How does a nanobody grip a surface where carboxylates sit beside oily side chains? Acidic groups are costly to strip of water unless they meet polar partners, while hydrocarbon favors burial. This site on a phage late-transcription coactivator presents both, spread over helices and loops.

Target sequence: MEGKMFKNTNEFSLFIESLVVEKRISHMDAVLLYCEQNFIDPEDISGMINKNLKQKIERDMIELNYLPKKGTLDI

Starting nanobody: QVQLQESGGGLVQAGGSLRLSCAASGSISRIPPMGWYRQAPGKEREFVAGITRRGRTRYADSVKGRFTISRDNAKNTVYLQMNSLKPEDTAVYYCAVIALEDSDDGDGDPALEKYWGQGTQVTVSS

Predicted starting complex, target first:
Amino acid sequence: MEGKMFKNTNEFSLFIESLVVEKRISHMDAVLLYCEQNFIDPEDISGMINKNLKQKIERDMIELNYLPKKGTLDI
Amino acid sequence: QVQLQESGGGLVQAGGSLRLSCAASGSISRIPPMGWYRQAPGKEREFVAGITRRGRTRYADSVKGRFTISRDNAKNTVYLQMNSLKPEDTAVYYCAVIALEDSDDGDGDPALEKYWGQGTQVTVSS
């Protein structure tokens, strides 16, 4: 993925979703991986994230923040 | 549009040093991530070193400890200091910049664009 370039936000966002599936990582972690390999500071990539991917990142973060409080107990 | 101009290449004996420079001009609103790549005859272009806007660096394993990437924000210039040069470092060295660009078609949808310099030859003799 190093050097992979994109003509628009949808193209980038679909690539990120393919990384999520391929590497079995969160949407946020896929964005961070791309940034690391391309020397992009993560705060600079937000403009390439389409609305759909942004919502999935927000959902992933909510699940990570709340899962230990709920749903894991067999009581 | 971004234009890149490399300089500093040349012929040097093994063990020697060279310093490459890459000046960026054109439509640059802030310092983008910049990097150096190289291509030896008959091989694919390979990554050498990169530096983020905030100054974090990464190097190919083959050059760690010998090469240093740095930048001068006032001059929009990135440098590659190459020490302890080896014959296997012989290649054309390319500067690259990754920029977030507005769409040329005016749809307002930004793109990630890579810009390349013309390359500078580095030749390391044994």

All structures and binding changes here are computational predictions, unconfirmed by measurement. Residues are numbered sequentially along each chain, not by an antibody scheme. Every substitution is made in the binder, and each design is compared with its parent, the best design so far.

Histidine in place of Thr52 in CDR2, with tyrosine in place of Lys114 in CDR3, greatly weakens predicted binding. In the parent, Thr52 touches target Phe39 and hydrogen-bonds to Asp41, while Lys114 rests against target Met5. The bulkier rings may not fit, but no reliable bound arrangement emerges to show this.

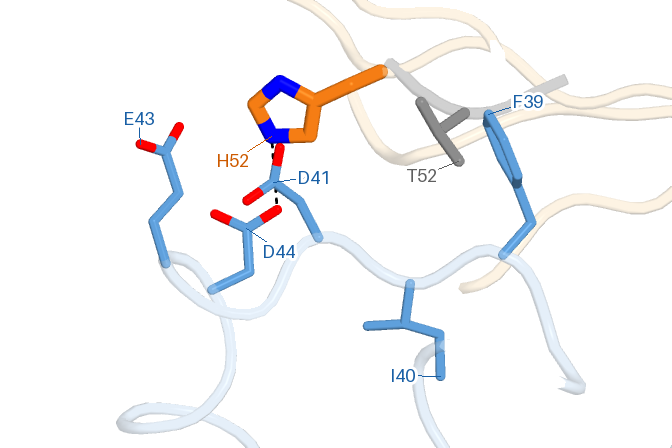
Histidine (new, orange) in place of Thr52 (old, gray), with target residues (blue) including Phe39 and Asp41. Each close-up shows one of several predicted models, with close polar atoms joined by dashes; the description keeps to bonds found in a majority of the models.

If CDR2 takes leucine in place of Arg53 and valine in place of Arg54, the complex is expected to form far less readily. Between them, the arginines make salt bridges to target Asp41, Glu43 and Asp44. Hydrocarbon cannot compensate those charges, which may be why the binder's placement becomes uncertain.

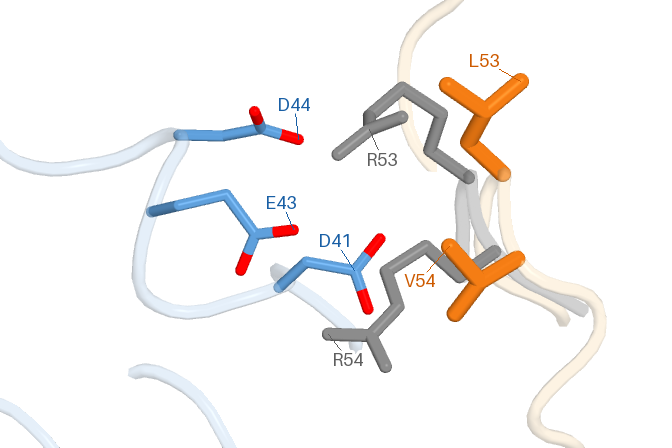
Leucine and valine in place of Arg53 and Arg54, overlaid on the parent's pose beside target Asp41, Glu43 and Asp44.

Glutamine in place of Arg54, with glycine in place of Leu112 in CDR3, makes the design far inferior in predicted binding. Glutamine lacks the charge that pairs with target Glu43, and glycine removes a side chain nestled among target Phe12, Tyr34, Ile45 and Met48. Either loss could explain why no convincing complex results.

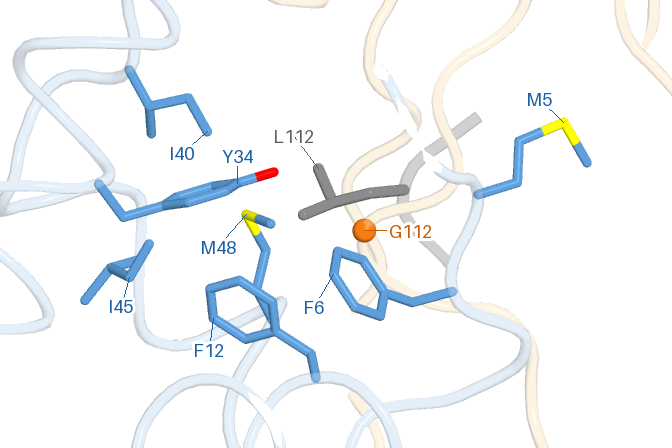
Glycine in place of Leu112, with target Phe12, Tyr34, Ile45 and Met48.

With serine in place of Thr52 and lysine in place of Arg58 in CDR2, the modelled complex seems about as tightly bound. Serine's hydroxyl preserves the hydrogen bond to target Asp41. Lysine leans on target Phe39, giving up arginine's links to Glu2 and the Gln37 backbone, which appear dispensable here. The parent is retained.

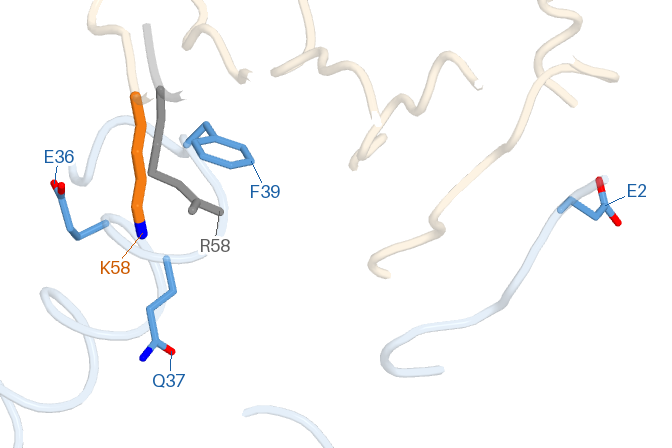
Lysine in place of Arg58, with target Glu2, Gln37 and Phe39.

Where CDR1 has lysine in place of Arg30, and CDR2 serine in place of Gly50 and leucine in place of Ile51, predicted affinity falls. Arg30 has no consistent partner in this parent, and the others only graze target Phe39. These contacts do not explain the loss, and the new pose is unreliable.

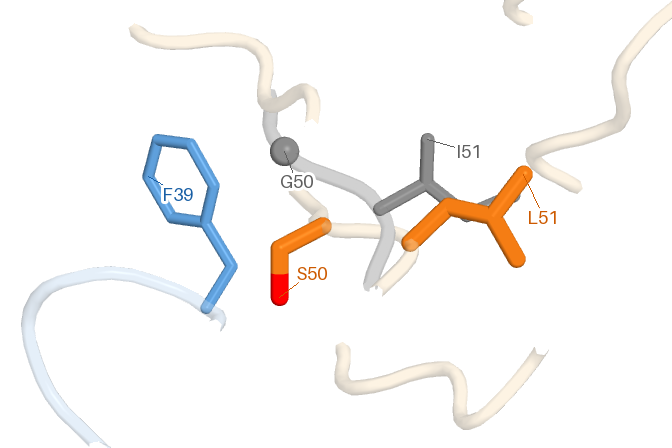
Serine and leucine in place of Gly50 and Ile51, near target Phe39.

In CDR3, histidine in place of Pro110 and serine in place of Ala111 render the modelled binder stickier. Proline's packing against target Thr9 and Met48 gives way to a backbone-to-backbone hydrogen bond with Thr9. Serine keeps alanine's contact with target Lys7, and binder Leu112 settles against target Phe6. Removing proline's ring may let the backbones align better, though neither substitution is tested alone. This design becomes the parent.

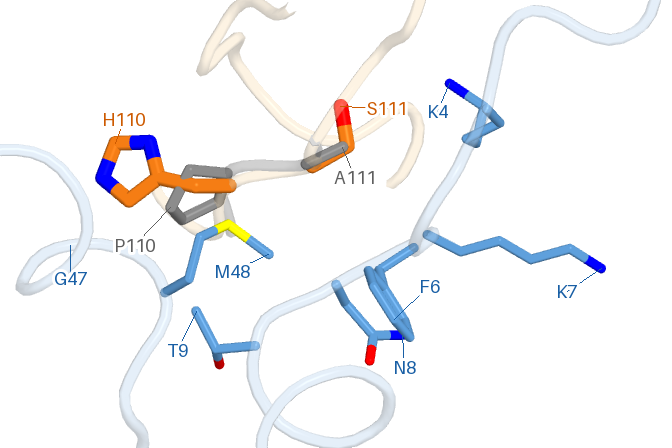
Histidine and serine in place of Pro110 and Ala111, with target Lys7, Thr9 and Met48.

Lysine in place of Arg54, with aspartate in place of Ser103 and glycine in place of Ser111 in CDR3, weakens computed binding. Lysine maintains the salt bridge to target Glu43, although binder Arg53 loses its own. The cost may lie at target Lys7, which loses Ser103's hydrogen bond to its backbone and Ser111's packing.

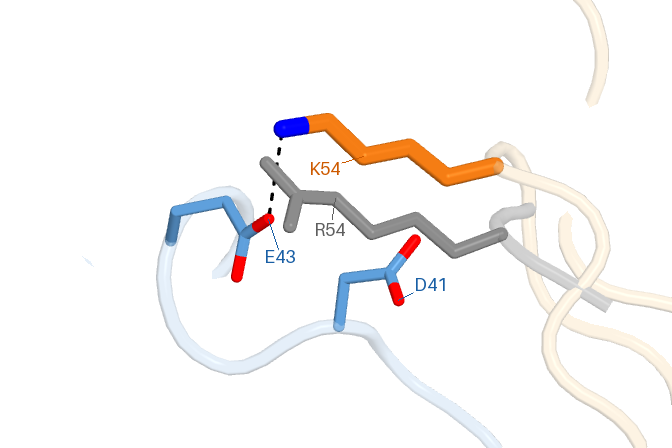
Lysine in place of Arg54, with target Asp41 and Glu43.

Given glutamate in place of Gly50, proline in place of Ile51 and isoleucine in place of Arg58, the complex is predicted to form far less readily. Isoleucine cannot reproduce arginine's hydrogen bonds to the target backbone at Glu36 and Gln37. Glutamate and proline may also distort CDR2, but there is no dependable structure to check.

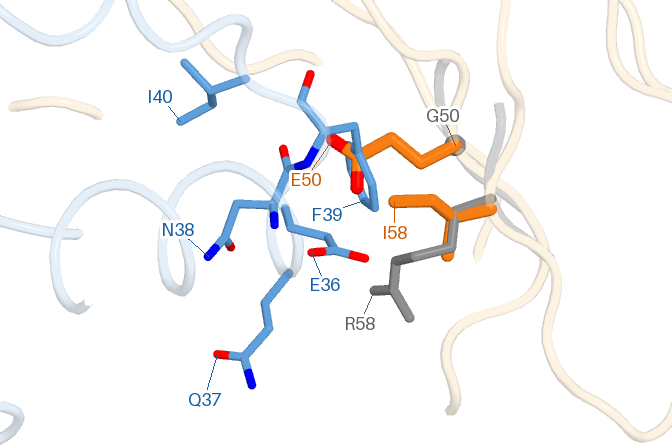
Isoleucine and glutamate in place of Arg58 and Gly50, overlaid on the parent's pose near target Glu36, Gln37 and Phe39.

Valine in place of both Thr52 and CDR3's Ile98 makes the design inferior in predicted binding. Val52 has threonine's shape but no hydroxyl for target Asp41. The shorter Val98 still reaches target Met5 and Ile40 but lets go of Asn38 and Phe39. Both losses plausibly contribute.

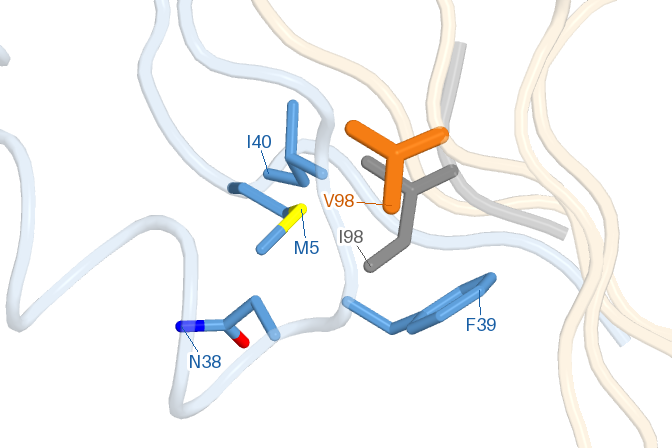
Valine in place of Ile98, with target Met5, Asn38, Phe39 and Ile40.

With arginine in place of Thr52 and glycine in place of CDR3's Glu113, the modelled complex seems more loosely bound. Arg52 turns the hydrogen bond with target Asp41 into a salt bridge, while glycine forfeits packing and a salt bridge with target Lys4. The new charge pair apparently fails to offset the losses.

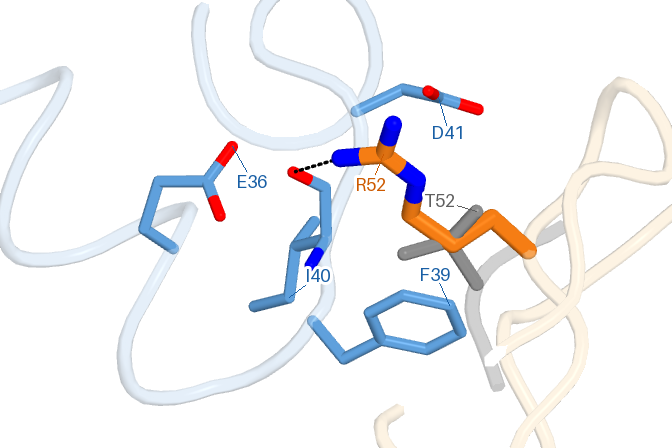
Arginine in place of Thr52, with target Phe39, Ile40 and Asp41.

Where the binder has valine in place of CDR1's Pro33, arginine in place of Ile98 and methionine in place of Lys114, predicted affinity climbs. Arg98 exchanges isoleucine's hydrophobic contacts for hydrogen bonds to target Tyr34, Asn38 and the Lys4 backbone. Val33 reaches target Ile40 as well as Phe39, and position 114 shifts from target Gly3 and Met5 to Glu2. Binder Arg30 and Pro32 also meet target Asp44, so the benefit may be distributed. All three substitutions carry forward.

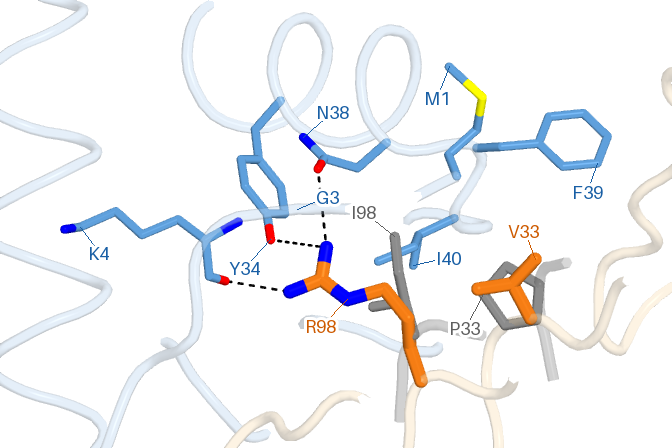
Arginine and valine in place of Ile98 and Pro33, with target Lys4, Tyr34, Asn38 and Ile40.

Phenylalanine in place of Val33 and aspartate in place of Arg98 leave the modelled binder about as sticky as before. Aspartate drops arginine's hydrogen bonds, and Phe33 keeps target Phe39 but loses Ile40. New packing by binder Leu112 on target Tyr34 and binder Met114 on target Gly3 may compensate. The parent stays, though its Arg98 seems replaceable.

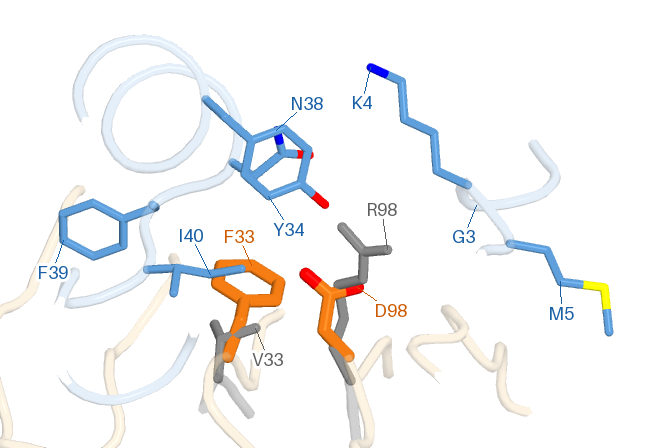
Aspartate and phenylalanine in place of Arg98 and Val33, with target Tyr34, Asn38 and Phe39.

In CDR2, histidine in place of Thr52, lysine in place of Arg53 and alanine in place of Thr57 sharply weaken predicted binding. In the parent, Thr52 bonds to target Asp41 and Arg53 to target Asp44, while Thr57 hardly participates. Neither design containing His52 docks convincingly, which casts suspicion on the ring without isolating it.

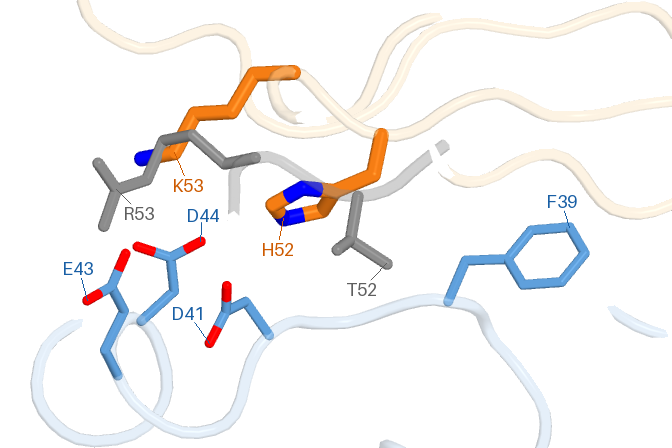
Histidine and lysine in place of Thr52 and Arg53, with target Asp41 and Asp44.

If the binder takes tyrosine in place of Arg54 and valine in place of Arg58, the complex is expected to form far less readily. These arginines now pair with target Glu43 and Glu36, respectively. Neutral replacements presumably sacrifice that attraction, though their own contacts cannot be assigned.

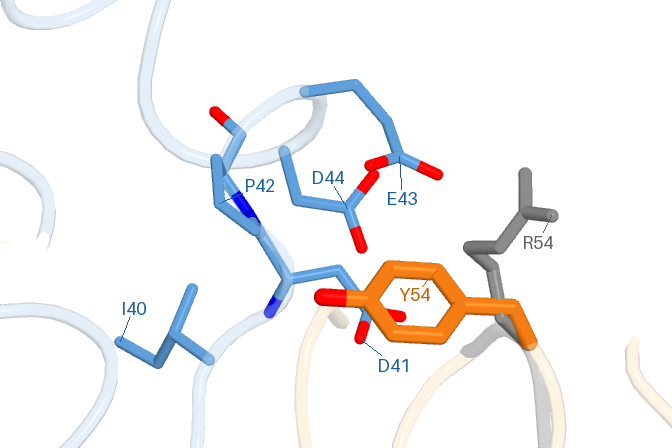
Tyrosine in place of Arg54, overlaid on the parent's pose beside target Asp41 and Glu43.

In CDR3, leucine in place of both Ala96 and His110 makes the design far superior in predicted binding. Ala96 has no lasting contact, whereas Leu96 reaches target Met1 and Glu2. His110 by now only skims the surface, whereas Leu110 sits against target Gly47. Binder Arg98 also trades its bond to target Tyr34 for one to the Met1 backbone. The leucines probably fill loosely packed spaces, and both pass into the new parent.

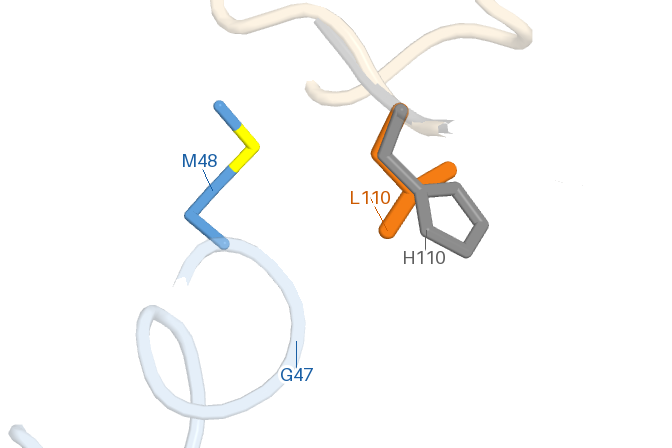
Leucine in place of His110, with target Gly47 and Met48.

With phenylalanine in place of Val33, alanine in place of Leu96 and isoleucine in place of Leu112, the modelled complex seems much more loosely bound. Ile112 retains leucine's contacts with target Phe6 and Met48. However, Ala96 releases target Met1 and Glu2, position 33 moves from target Met1 to Phe39, and binder Tyr37, Phe47 and Arg98 lose contacts at the target's N-terminus. A weaker hold on that segment is the likeliest cause.

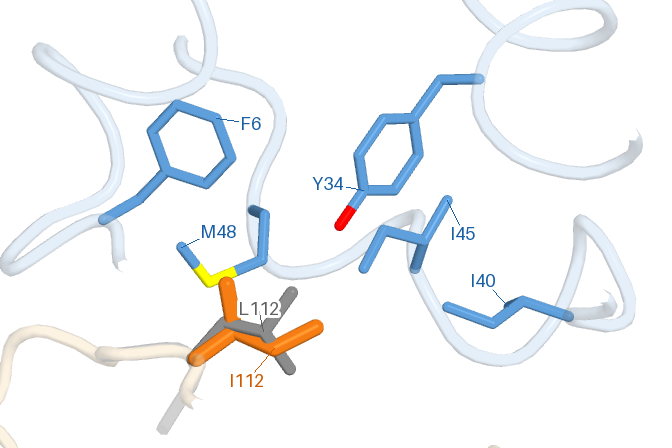
Isoleucine in place of Leu112, with target Phe6 and Met48.

Where CDR1 has tyrosine in place of Arg30 and proline in place of Gly35, predicted affinity plunges. Tyrosine cannot keep the salt bridge that Arg30 now makes with target Asp44. Gly35 merely brushes target Met1, so proline may instead strain the nanobody's fold. The bound geometry is too uncertain to tell.

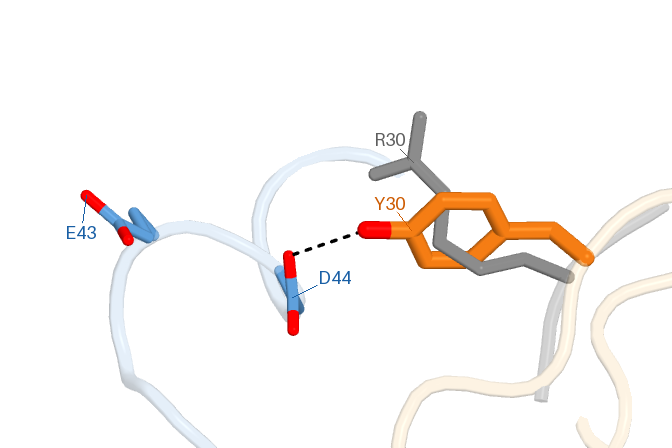
Tyrosine in place of Arg30, with target Glu43 and Asp44.

The best design overall carries Val33, Leu96, Arg98, Leu110, Ser111 and Met114, and is predicted to bind far better than the starting nanobody.

Its sequence: QVQLQESGGGLVQAGGSLRLSCAASGSISRIPVMGWYRQAPGKEREFVAGITRRGRTRYADSVKGRFTISRDNAKNTVYLQMNSLKPEDTAVYYCLVRALEDSDDGDGDLSLEMYWGQGTQVTVSS

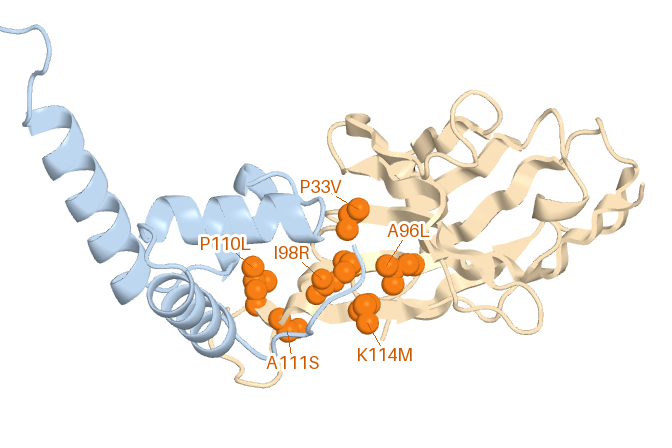
The final complex, with the target pale blue, the binder pale orange and side chains that differ from the start as orange spheres.

The predictions favor a binder that answers target Glu36, Asp41, Glu43 and Asp44 with positive charge, here arginines at binder positions 30, 53, 54, 56 and 58, plus a small hydroxyl side chain at 52. In CDR3 they favor leucine at 96 against the target's N-terminus, at 110 against target Gly47, and at 112 against target Phe6 and Met48, with serines at 103 and 111 holding target Lys7. Binder position 98 appears more tolerant. Because substitutions come in groups, each preference is an inference, as are the things to avoid: neutralizing the arginines that face acids, enlarging position 52 or removing its hydroxyl, shrinking Leu96 or Leu112, and putting proline at 35 or 51.